# Designing a minibinder against an actinomycete glyoxalase

The target is a glyoxalase from Actinomycetes, possibly one domain of it: MTAHAAHQPGQPPVPTVWPCLHCTHAPTVIDWLVTALGFVETARHTEGDSVVHAELLWPEGGGVMLGDHVRGDDDPHATPAGAAVSFLVTHDSDAVYARARAAGAEVVMELHDTDYGDHGFSVRDPEGNVWSVGQYRGQPTPTPTPGSAGPGSAGAGSAGVGPAGAGS

The starting binder: MKAANEFEKTIEEDDGKIYRLYLFELPEDGKAVAQVILIDKDGRIPGRWYRFELDDKSPEEYLKEALEKFKKEN

Here is the predicted structure of the unmutated complex.
């Protein structure tokens, strides 16, 4: 049996974990995620000019929810807008980097190779959230032998949010 | 805020598949970057990126080539 014959490319699972971003102005962040990084907006719920809920899919798997949730100091979900750090996996960090730069994205960490074999960068969205992009896919199957190491997080500074699995 | 020429096209095929195609031409870098996204009815939206050297091709020609590559891979 060959692994090539068993694989069908490209059907990511439907997301079952949806990070939520609190936005000051969600339309700006949505447009940026689509244009700078290539997210696909799949849902938008508005009240007047305000986006109260939106859903975006990352075409290589995963998604995020976001909306204008800032209404005062007593909101139980209150976190500062712009506080999120996310790691996105792509098969081609060079392509995503070129697109992000063409869109004028603020580069936090330039595209580079890491010592542990990742290839990535990070950018900041218009509200200050950091998006790290890399090719490291994590270790979705438990490591069978102690001391085995996968590639680390993208060299875009995602260690606090990104995958943990490099070198243990 | 864009520094590139942008082109978007959507293709619906007879079998019901919908492809959303994006192209960004980056003249200062001499590159073109395409994204091909297949809209699947089950909420799965597989997508891939394709890089080209920018030359005399039209945006539609780049996107046609990217779509052909996508279909061979998927």
């Amino acid at each position: 049996m060959t692994a090539h014959a068993a694989h069908q490319p490209g059907q990511p699972p439907v997301p079952t974990v949806w990070p939520c971003l609190h936005c000051t102005h969600a339309p700006t962040v949505i447009d940026w995620l689509v244009t700078a990084l290539g997210f696909v907006e799949t849902a938008r719920h508005t009240e007047g000019d305000s986006v109260v809920h939106a859903e975006l899919l990352w075409p290589e798997g995963g998604g995020v929810m976001l909306g204008d949730h800032v209404r005062g100091d007593d909101d139980p979900h209150a976190t500062p807008a712009g506080a999120a750090v996310s790691f996105l996996v792509t098969h081609d960090s060079d392509a995503v980097y070129a697109r992000a730069r063409a869109a004028g994205a603020e580069v936090v960490m330039e595209l580079h190779d890491t010592d542990y074999g990742d290839h990535g960068f990070s950018v900041r969205d218009p509200e200050g959230n950091v998006w790290s992009v890399g090719q490291y896919r994590g270790q979705p199957t438990p490591t069978p032998t102690p001391g085995s190491a996968g590639p680390g997080s993208a060299g875009a500074g995602s260690a606090g949010v990104g995958p943990a699995g490099a070198g243990s | 805020m864009k520094a590139a020429n942008e082109f978007e096209k959507t293709i619906e095929e007879d079998d019901g598949k919908i492809y959303r195609l994006y192209l960004f031409e980056l003249p200062e870098d001499g590159k073109a970057v395409a994204q091909v996204i297949l809209i699947d009815k089950d909420g799965r939206i597989p997508g891939r990126w394709y890089r080209f050297e920018l030359d005399d091709k039209s945006p539609e020609e780049y996107l046609k080539e990217a779509l052909e590559k996508f279909k061979k891979e998927n």

All structures here are computed, and so is every verdict on whether a replacement strengthens, weakens or maintains binding; nothing is measured.

## The binder's fourth strand and neighbouring sheet

Q: What happens with phenylalanine in place of the binder's Arg48?

A: Computed binding stays about level, so the starting design remains the running best. Both side chains rest against the target's His91, suggesting that this contact does not need a positive charge.

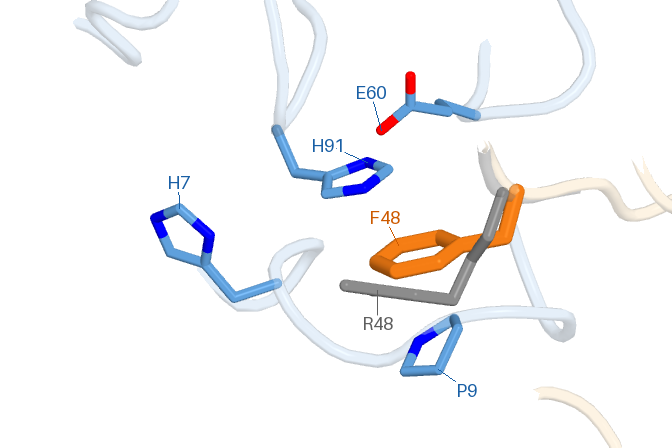
Phenylalanine in place of Arg48 near the target's Glu60 and His91, with the old side chain gray, the new one orange and target residues blue. Only one of the repeated predictions is pictured each time, with dashes for its possible hydrogen bonds; the text goes by what most predictions agree on, which may be fewer bonds.

Q: How does the binder fare with leucine in place of Ile45?

A: The prediction hardly moves, and isoleucine stays. Leucine, equally large and nonpolar, covers the same target residues, Val40 and Leu57, although the binder's Ile37 slips off Val40.

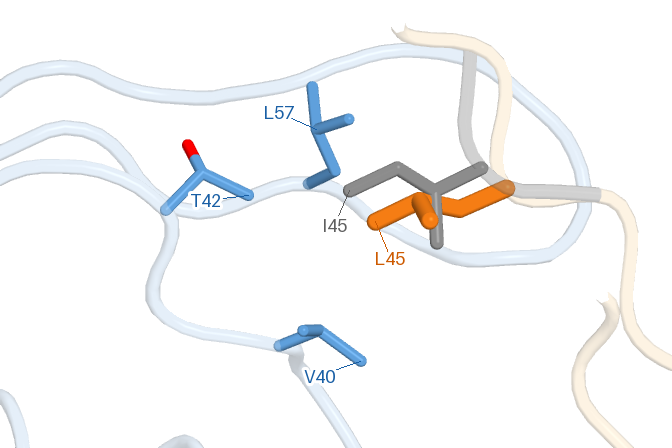
Leucine in place of Ile45, with the target's Val40, Thr42 and Leu57.

Q: What about glutamate in place of Phe24 and histidine in place of Leu26, on the binder's second strand?

A: This variant is less likely to bind, by the model, and is dropped. The original residues lie against Arg99 and Ala102 on a target helix, while the variant cannot be placed reliably. Losing nonpolar cover for that helix may be the cause, though the two replacements cannot be separated.

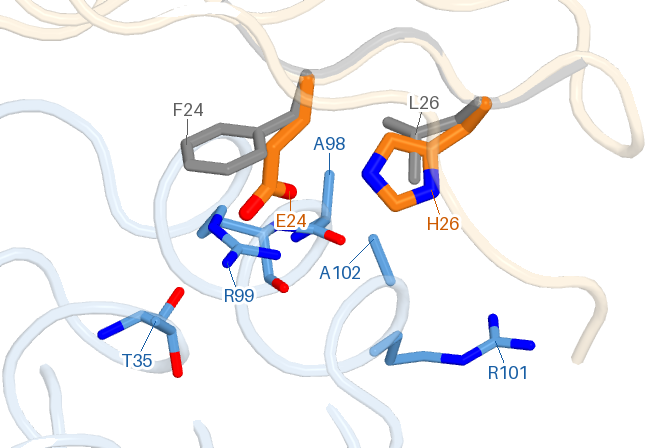
Glutamate in place of Phe24 and histidine in place of Leu26, laid onto the earlier design's pose near the target's Arg99 and Ala102.

Q: What does serine in place of the binder's Pro46 do?

A: Computed binding goes up sharply, making this the running best. Proline leans on the target's Pro12, whereas serine only grazes Gln11, Pro12 and Pro59. Elsewhere, the binder's Glu6 gains a salt bridge to the target's Arg99, and contacts with the target's Ala102 and His91 are lost. These shifts hardly explain so large a gain. Proline is stiff and lacks a backbone NH, so removing it may let the fourth strand settle better.

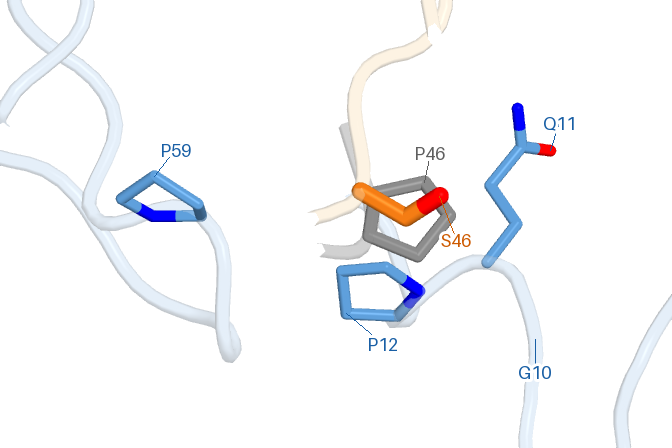
Serine in place of Pro46, with the target's Gln11, Pro12 and Pro59.

Q: What follows from leucine in place of Ile45 together with arginine in place of Gly47?

A: The variant is predicted to bind more weakly and is set aside. The binder's Gly47 makes a backbone-to-backbone hydrogen bond with the target's Pro59. Arginine trades this for bonds to the backbone of the target's Leu37 and Gly38, contact with Trp58 and Pro59, and a salt bridge to Glu60, and the binder shifts. Since Leu45 alone is neutral in the starting design, arginine is the likelier cause, perhaps because its bulk disrupts the close backbone pairing.

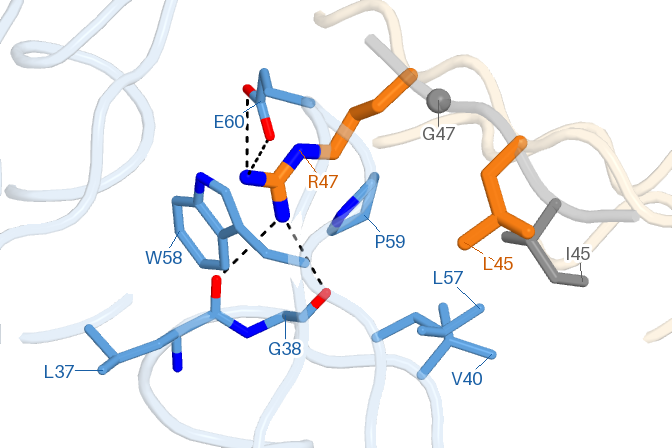
Arginine in place of Gly47 and leucine in place of Ile45, with the target's Val40, Leu57, Pro59 and Glu60.

Q: How do tyrosine in place of Trp49 and glutamine in place of Arg51 affect the binder?

A: Computed binding goes down, and neither is kept. Like tryptophan, tyrosine touches the target's Ala95, Val96 and Arg99, and it adds a hydrogen bond to Arg99. Glutamine hydrogen-bonds to the target's Asp92 but gives up arginine's salt bridge there and its cover of Asp94 and Ala95. That lost cover may matter, but neither replacement is tested alone.

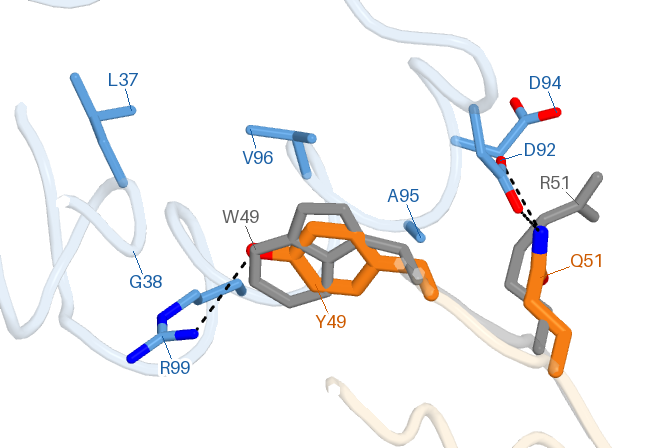
Tyrosine in place of Trp49 and glutamine in place of Arg51, with the target's Asp92, Ala95, Val96 and Arg99.

Q: What if the binder has valine in place of Ala4, methionine in place of Phe24 and glycine in place of Asp40?

A: It is about as likely to bind, by the model, so the running best stands. Valine keeps alanine's contact with the target's Ala102, and flexible methionine spreads from Arg99 onto Ala98 and Ala102. Glycine loses aspartate's hydrogen bond to the target's Gln11, and the binder's Glu6 loses its salt bridge. Gains and losses may cancel.

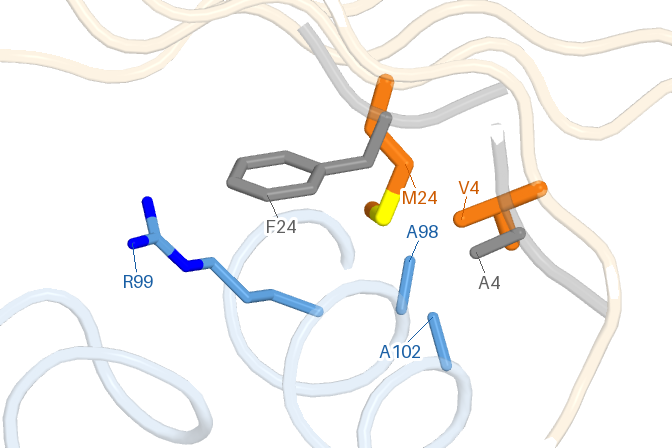
Methionine in place of Phe24 and valine in place of Ala4, with the target's Ala98, Arg99 and Ala102.

Q: What is the effect of alanine in place of the binder's Ile45?

A: Weaker binding is predicted, and isoleucine is retained. Alanine no longer reaches the target's Val40 and only brushes Leu57, while the binder's Arg44 loses touch with the target's Val14. Given that leucine is tolerated, this patch appears to need a sizeable nonpolar side chain.

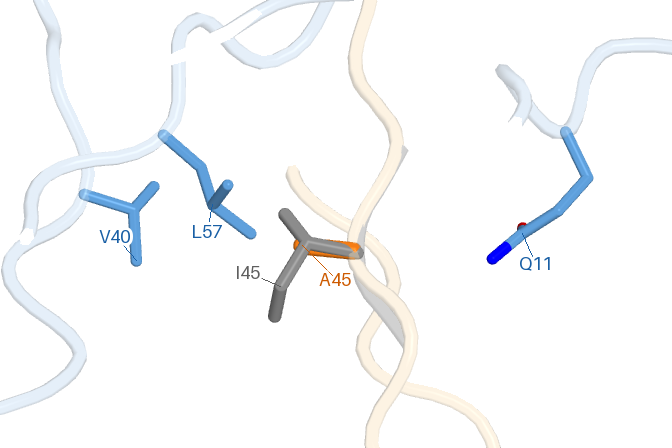
Alanine in place of Ile45, with the target's Gln11, Val40 and Leu57.

Q: How does the binder respond to tyrosine in place of Glu6, asparagine in place of Arg48 and isoleucine in place of Arg51?

A: Computed binding falls steeply, and the variant is discarded. The original residues supply salt bridges to the target's Arg99 and Asp92 and contact with His91. The model finds no dependable arrangement for the new complex, so the loss cannot be traced to any one replacement.

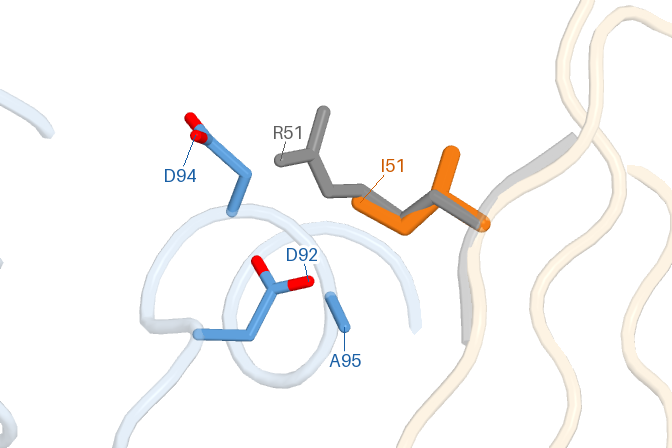
Isoleucine in place of Arg51, with the target's Asp92, Asp94 and Ala95.

## The binder's loops and the ends of its fourth strand

Q: What comes of asparagine in place of Ala3, tyrosine in place of Arg44 and histidine in place of Trp49?

A: This variant is predicted to bind more tightly and becomes the running best. Binder position 3 has no lasting target contact either way. Tyr44 keeps arginine's contact with the target's Val14 but not those with Gln11 and Pro12. His49 leaves the target's Ala95, stays on Val96 and hydrogen-bonds to Arg99. The binder's Met1 also settles against the target's Thr35, Ala102 and Ala103, while other contacts with Ala102 and the Glu6 salt bridge disappear. The credit belongs to the three replacements as a group.

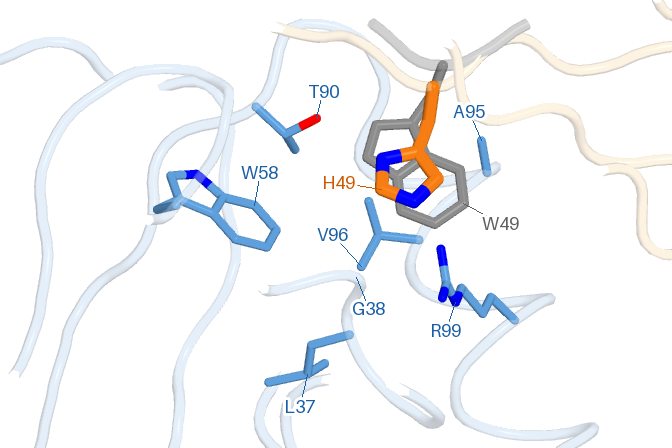
Histidine in place of Trp49, with the target's Ala95, Val96 and Arg99.

Q: What about proline in place of Asp29 and serine in place of Tyr44?

A: The binder is far less likely to bind, by the model, and both are rejected. Its Asp29 sits in a loop with no regular target contact, and its Tyr44 lies on the target's Val14. The variant's position on the target is uncertain. Proline might strain the loop, or serine might be too small and polar beside Val14.

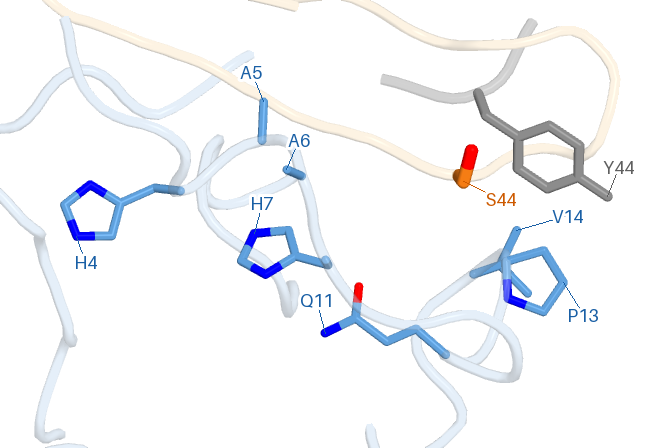
Serine in place of Tyr44, with the target's Ala6, Gln11 and Val14.

Q: What does valine in place of the binder's Tyr44 do on its own?

A: Computed binding is essentially unchanged, and tyrosine stays. Valine loses the contact with the target's Val14 and only skims Gln11 and Pro12. The ring therefore seems dispensable, and losing the Val14 contact is unlikely to explain the previous result by itself.

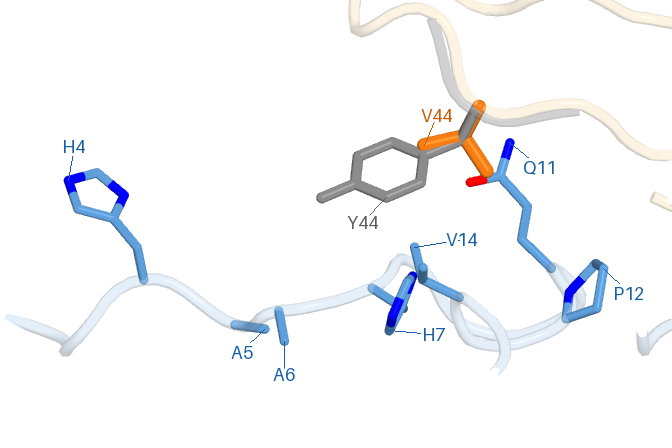
Valine in place of Tyr44, with the target's Gln11, Pro12 and Val14.

Q: How does the binder do with valine in place of Lys31 and leucine in place of Arg51?

A: Computed binding goes up, and this is now the running best. Val31 lightly touches the target's Ala98, where lysine has no steady contact. Leu51 forfeits salt bridges to the target's Asp92 and Asp94, yet still covers Asp94 and Ala95, and its backbone hydrogen-bonds to Asp92. The binder's Leu26 and Tyr44 also meet the target's Ala102 and Gln11, respectively. Nonpolar groups may suit this alanine-rich helix better than exposed charges, though neither replacement is isolated.

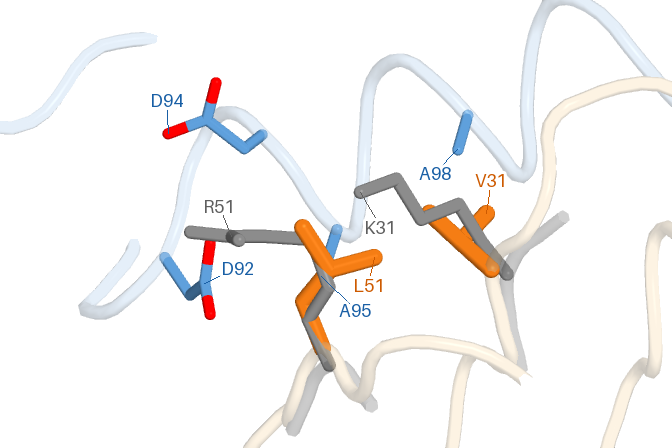
Leucine in place of Arg51 and valine in place of Lys31, with the target's Asp92, Asp94, Ala95 and Ala98.

Q: What happens with glutamate in place of Asp42, in a binder loop?

A: The model sees no real difference, and aspartate remains. Aspartate only grazes the target's His4, and glutamate, with the same charge, finds no steady partner, so little seems to be at stake.

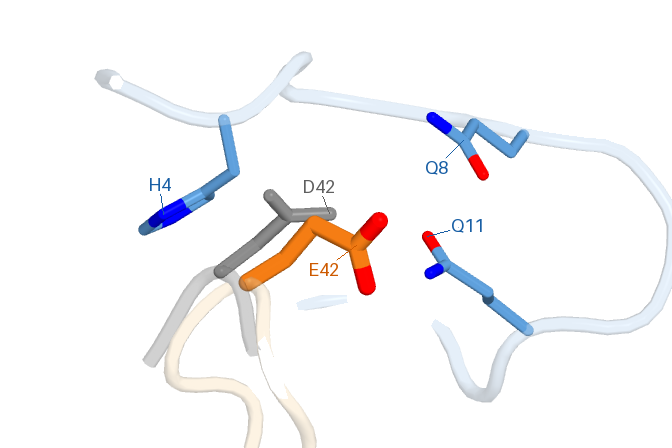
Glutamate in place of Asp42, with the target's His4, Gln8 and Gln11.

## Across the binder's sheet

Q: What results from glycine in place of Ala4, tyrosine in place of Lys17 and glutamine in place of Arg20?

A: The variant is predicted to bind more weakly and is not carried forward. None of the three original binder residues holds the target steadily, and of the new ones only Tyr17 does, through a hydrogen bond to the target's Gln8. The binder shifts, its Val33 reaching the target's Ala98 and its Tyr44 leaving Gln11. The contacts give no clear reason for the decline.

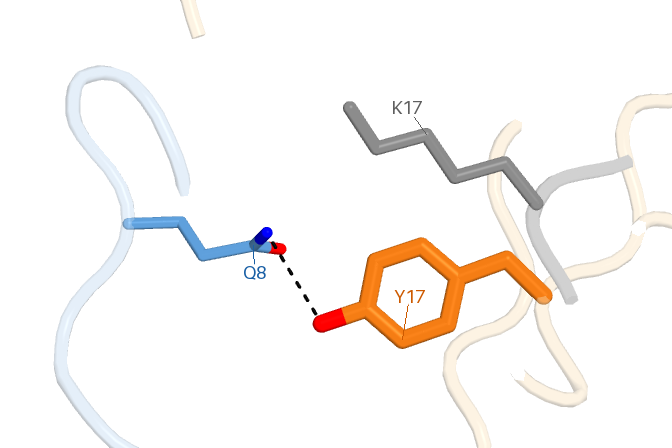
Tyrosine in place of Lys17, with the target's Gln8.

Q: What does phenylalanine in place of the binder's His49 do?

A: Computed binding goes down, so histidine stays. Phenylalanine keeps the contact with the target's Val96 and adds Gly38 and Trp58, but its ring cannot form the hydrogen bond to Arg99. That bond probably helps, although the earlier Tyr49 variant has it too and still loses ground, so it guarantees nothing.

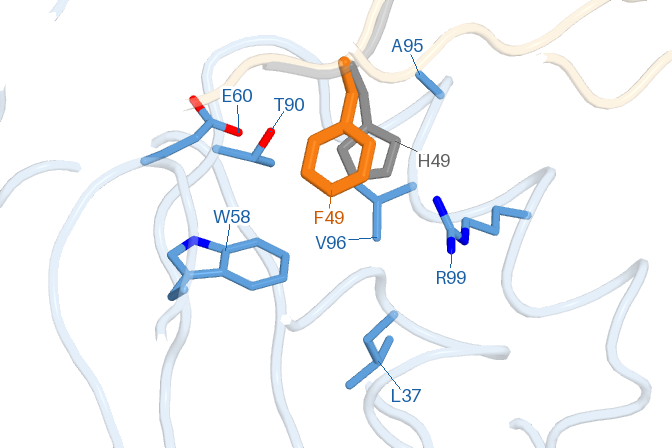
Phenylalanine in place of His49, with the target's Trp58, Val96 and Arg99.

Q: What about arginine in place of Gln35, on the binder's third strand?

A: Much weaker binding is predicted, and glutamine is kept. Glutamine hydrogen-bonds to both the backbone of the target's Gly38 and to Arg99. Arginine preserves the first bond but loses the second and brings its positive charge close to Arg99, so repulsion is the likely cause.

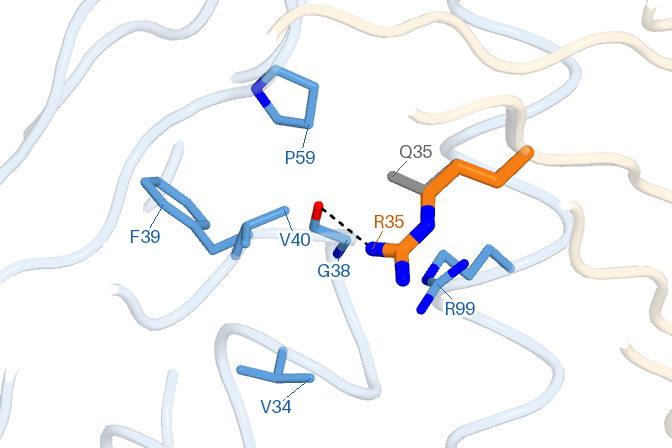
Arginine in place of Gln35, with the target's Gly38 and Arg99.

Q: How does lysine in place of Glu12, on the binder's first strand, fare?

A: Computed binding holds roughly steady, and glutamate remains. Neither residue has a lasting target contact, which probably explains why reversing the charge matters so little.

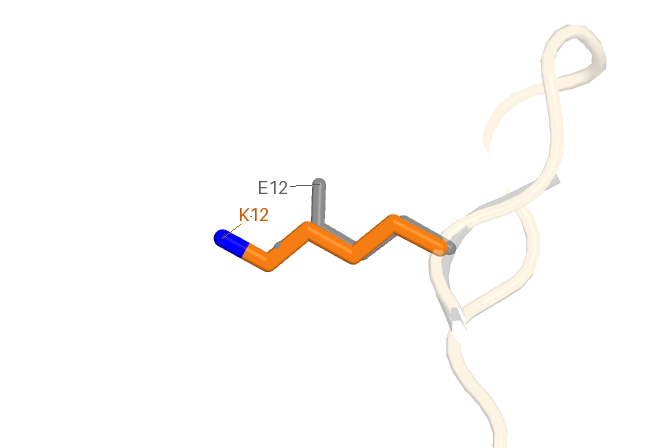
Lysine in place of Glu12, with no target residue close enough to be drawn.

## The interface as a whole

The overall best carries Asn3, Val31, Tyr44, Ser46, His49 and Leu51. It is far more likely to bind than the starting design, by the model, and its interface is predicted with confidence.

Its sequence: MKNANEFEKTIEEDDGKIYRLYLFELPEDGVAVAQVILIDKDGYISGRHYLFELDDKSPEEYLKEALEKFKKEN

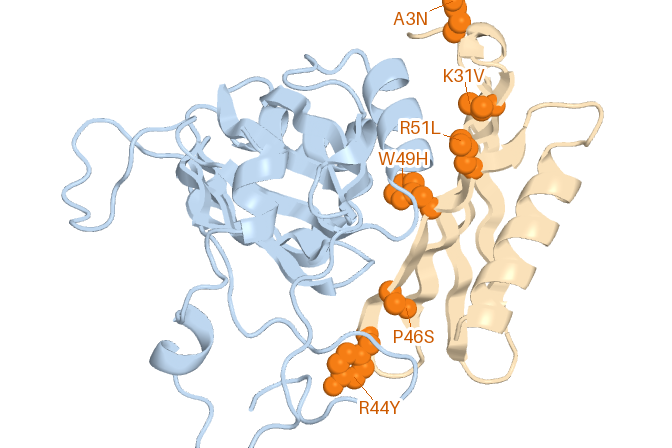
The whole final complex, with the target pale blue, the binder pale orange and the side chains that differ from the start as orange spheres.

The predictions favor an interface carried by the binder's third and fourth strands. Binder position 45 needs a large aliphatic side chain over the target's Val40 and Leu57, with the binder's Ile37 alongside. Serine is strongly preferred to proline at 46, and glycine at 47 appears to allow backbone pairing with the target's Pro59.

Around the target's Arg99, the model favors hydrogen-bonding partners: glutamine at binder position 35 and histidine at 49. Nonpolar residues at binder positions 24, 26, 33 and 51 cover the helix from Asp94 to Ala102, and salt bridges to the target's aspartates appear unnecessary. Binder positions 12, 42, 44 and 48 tolerate the single replacements tried.

The predictions argue against a positive charge at binder position 35, alanine at 45, phenylalanine at 49, polar residues at 24 and 26 together, and probably bulk at 47, even when it adds contacts.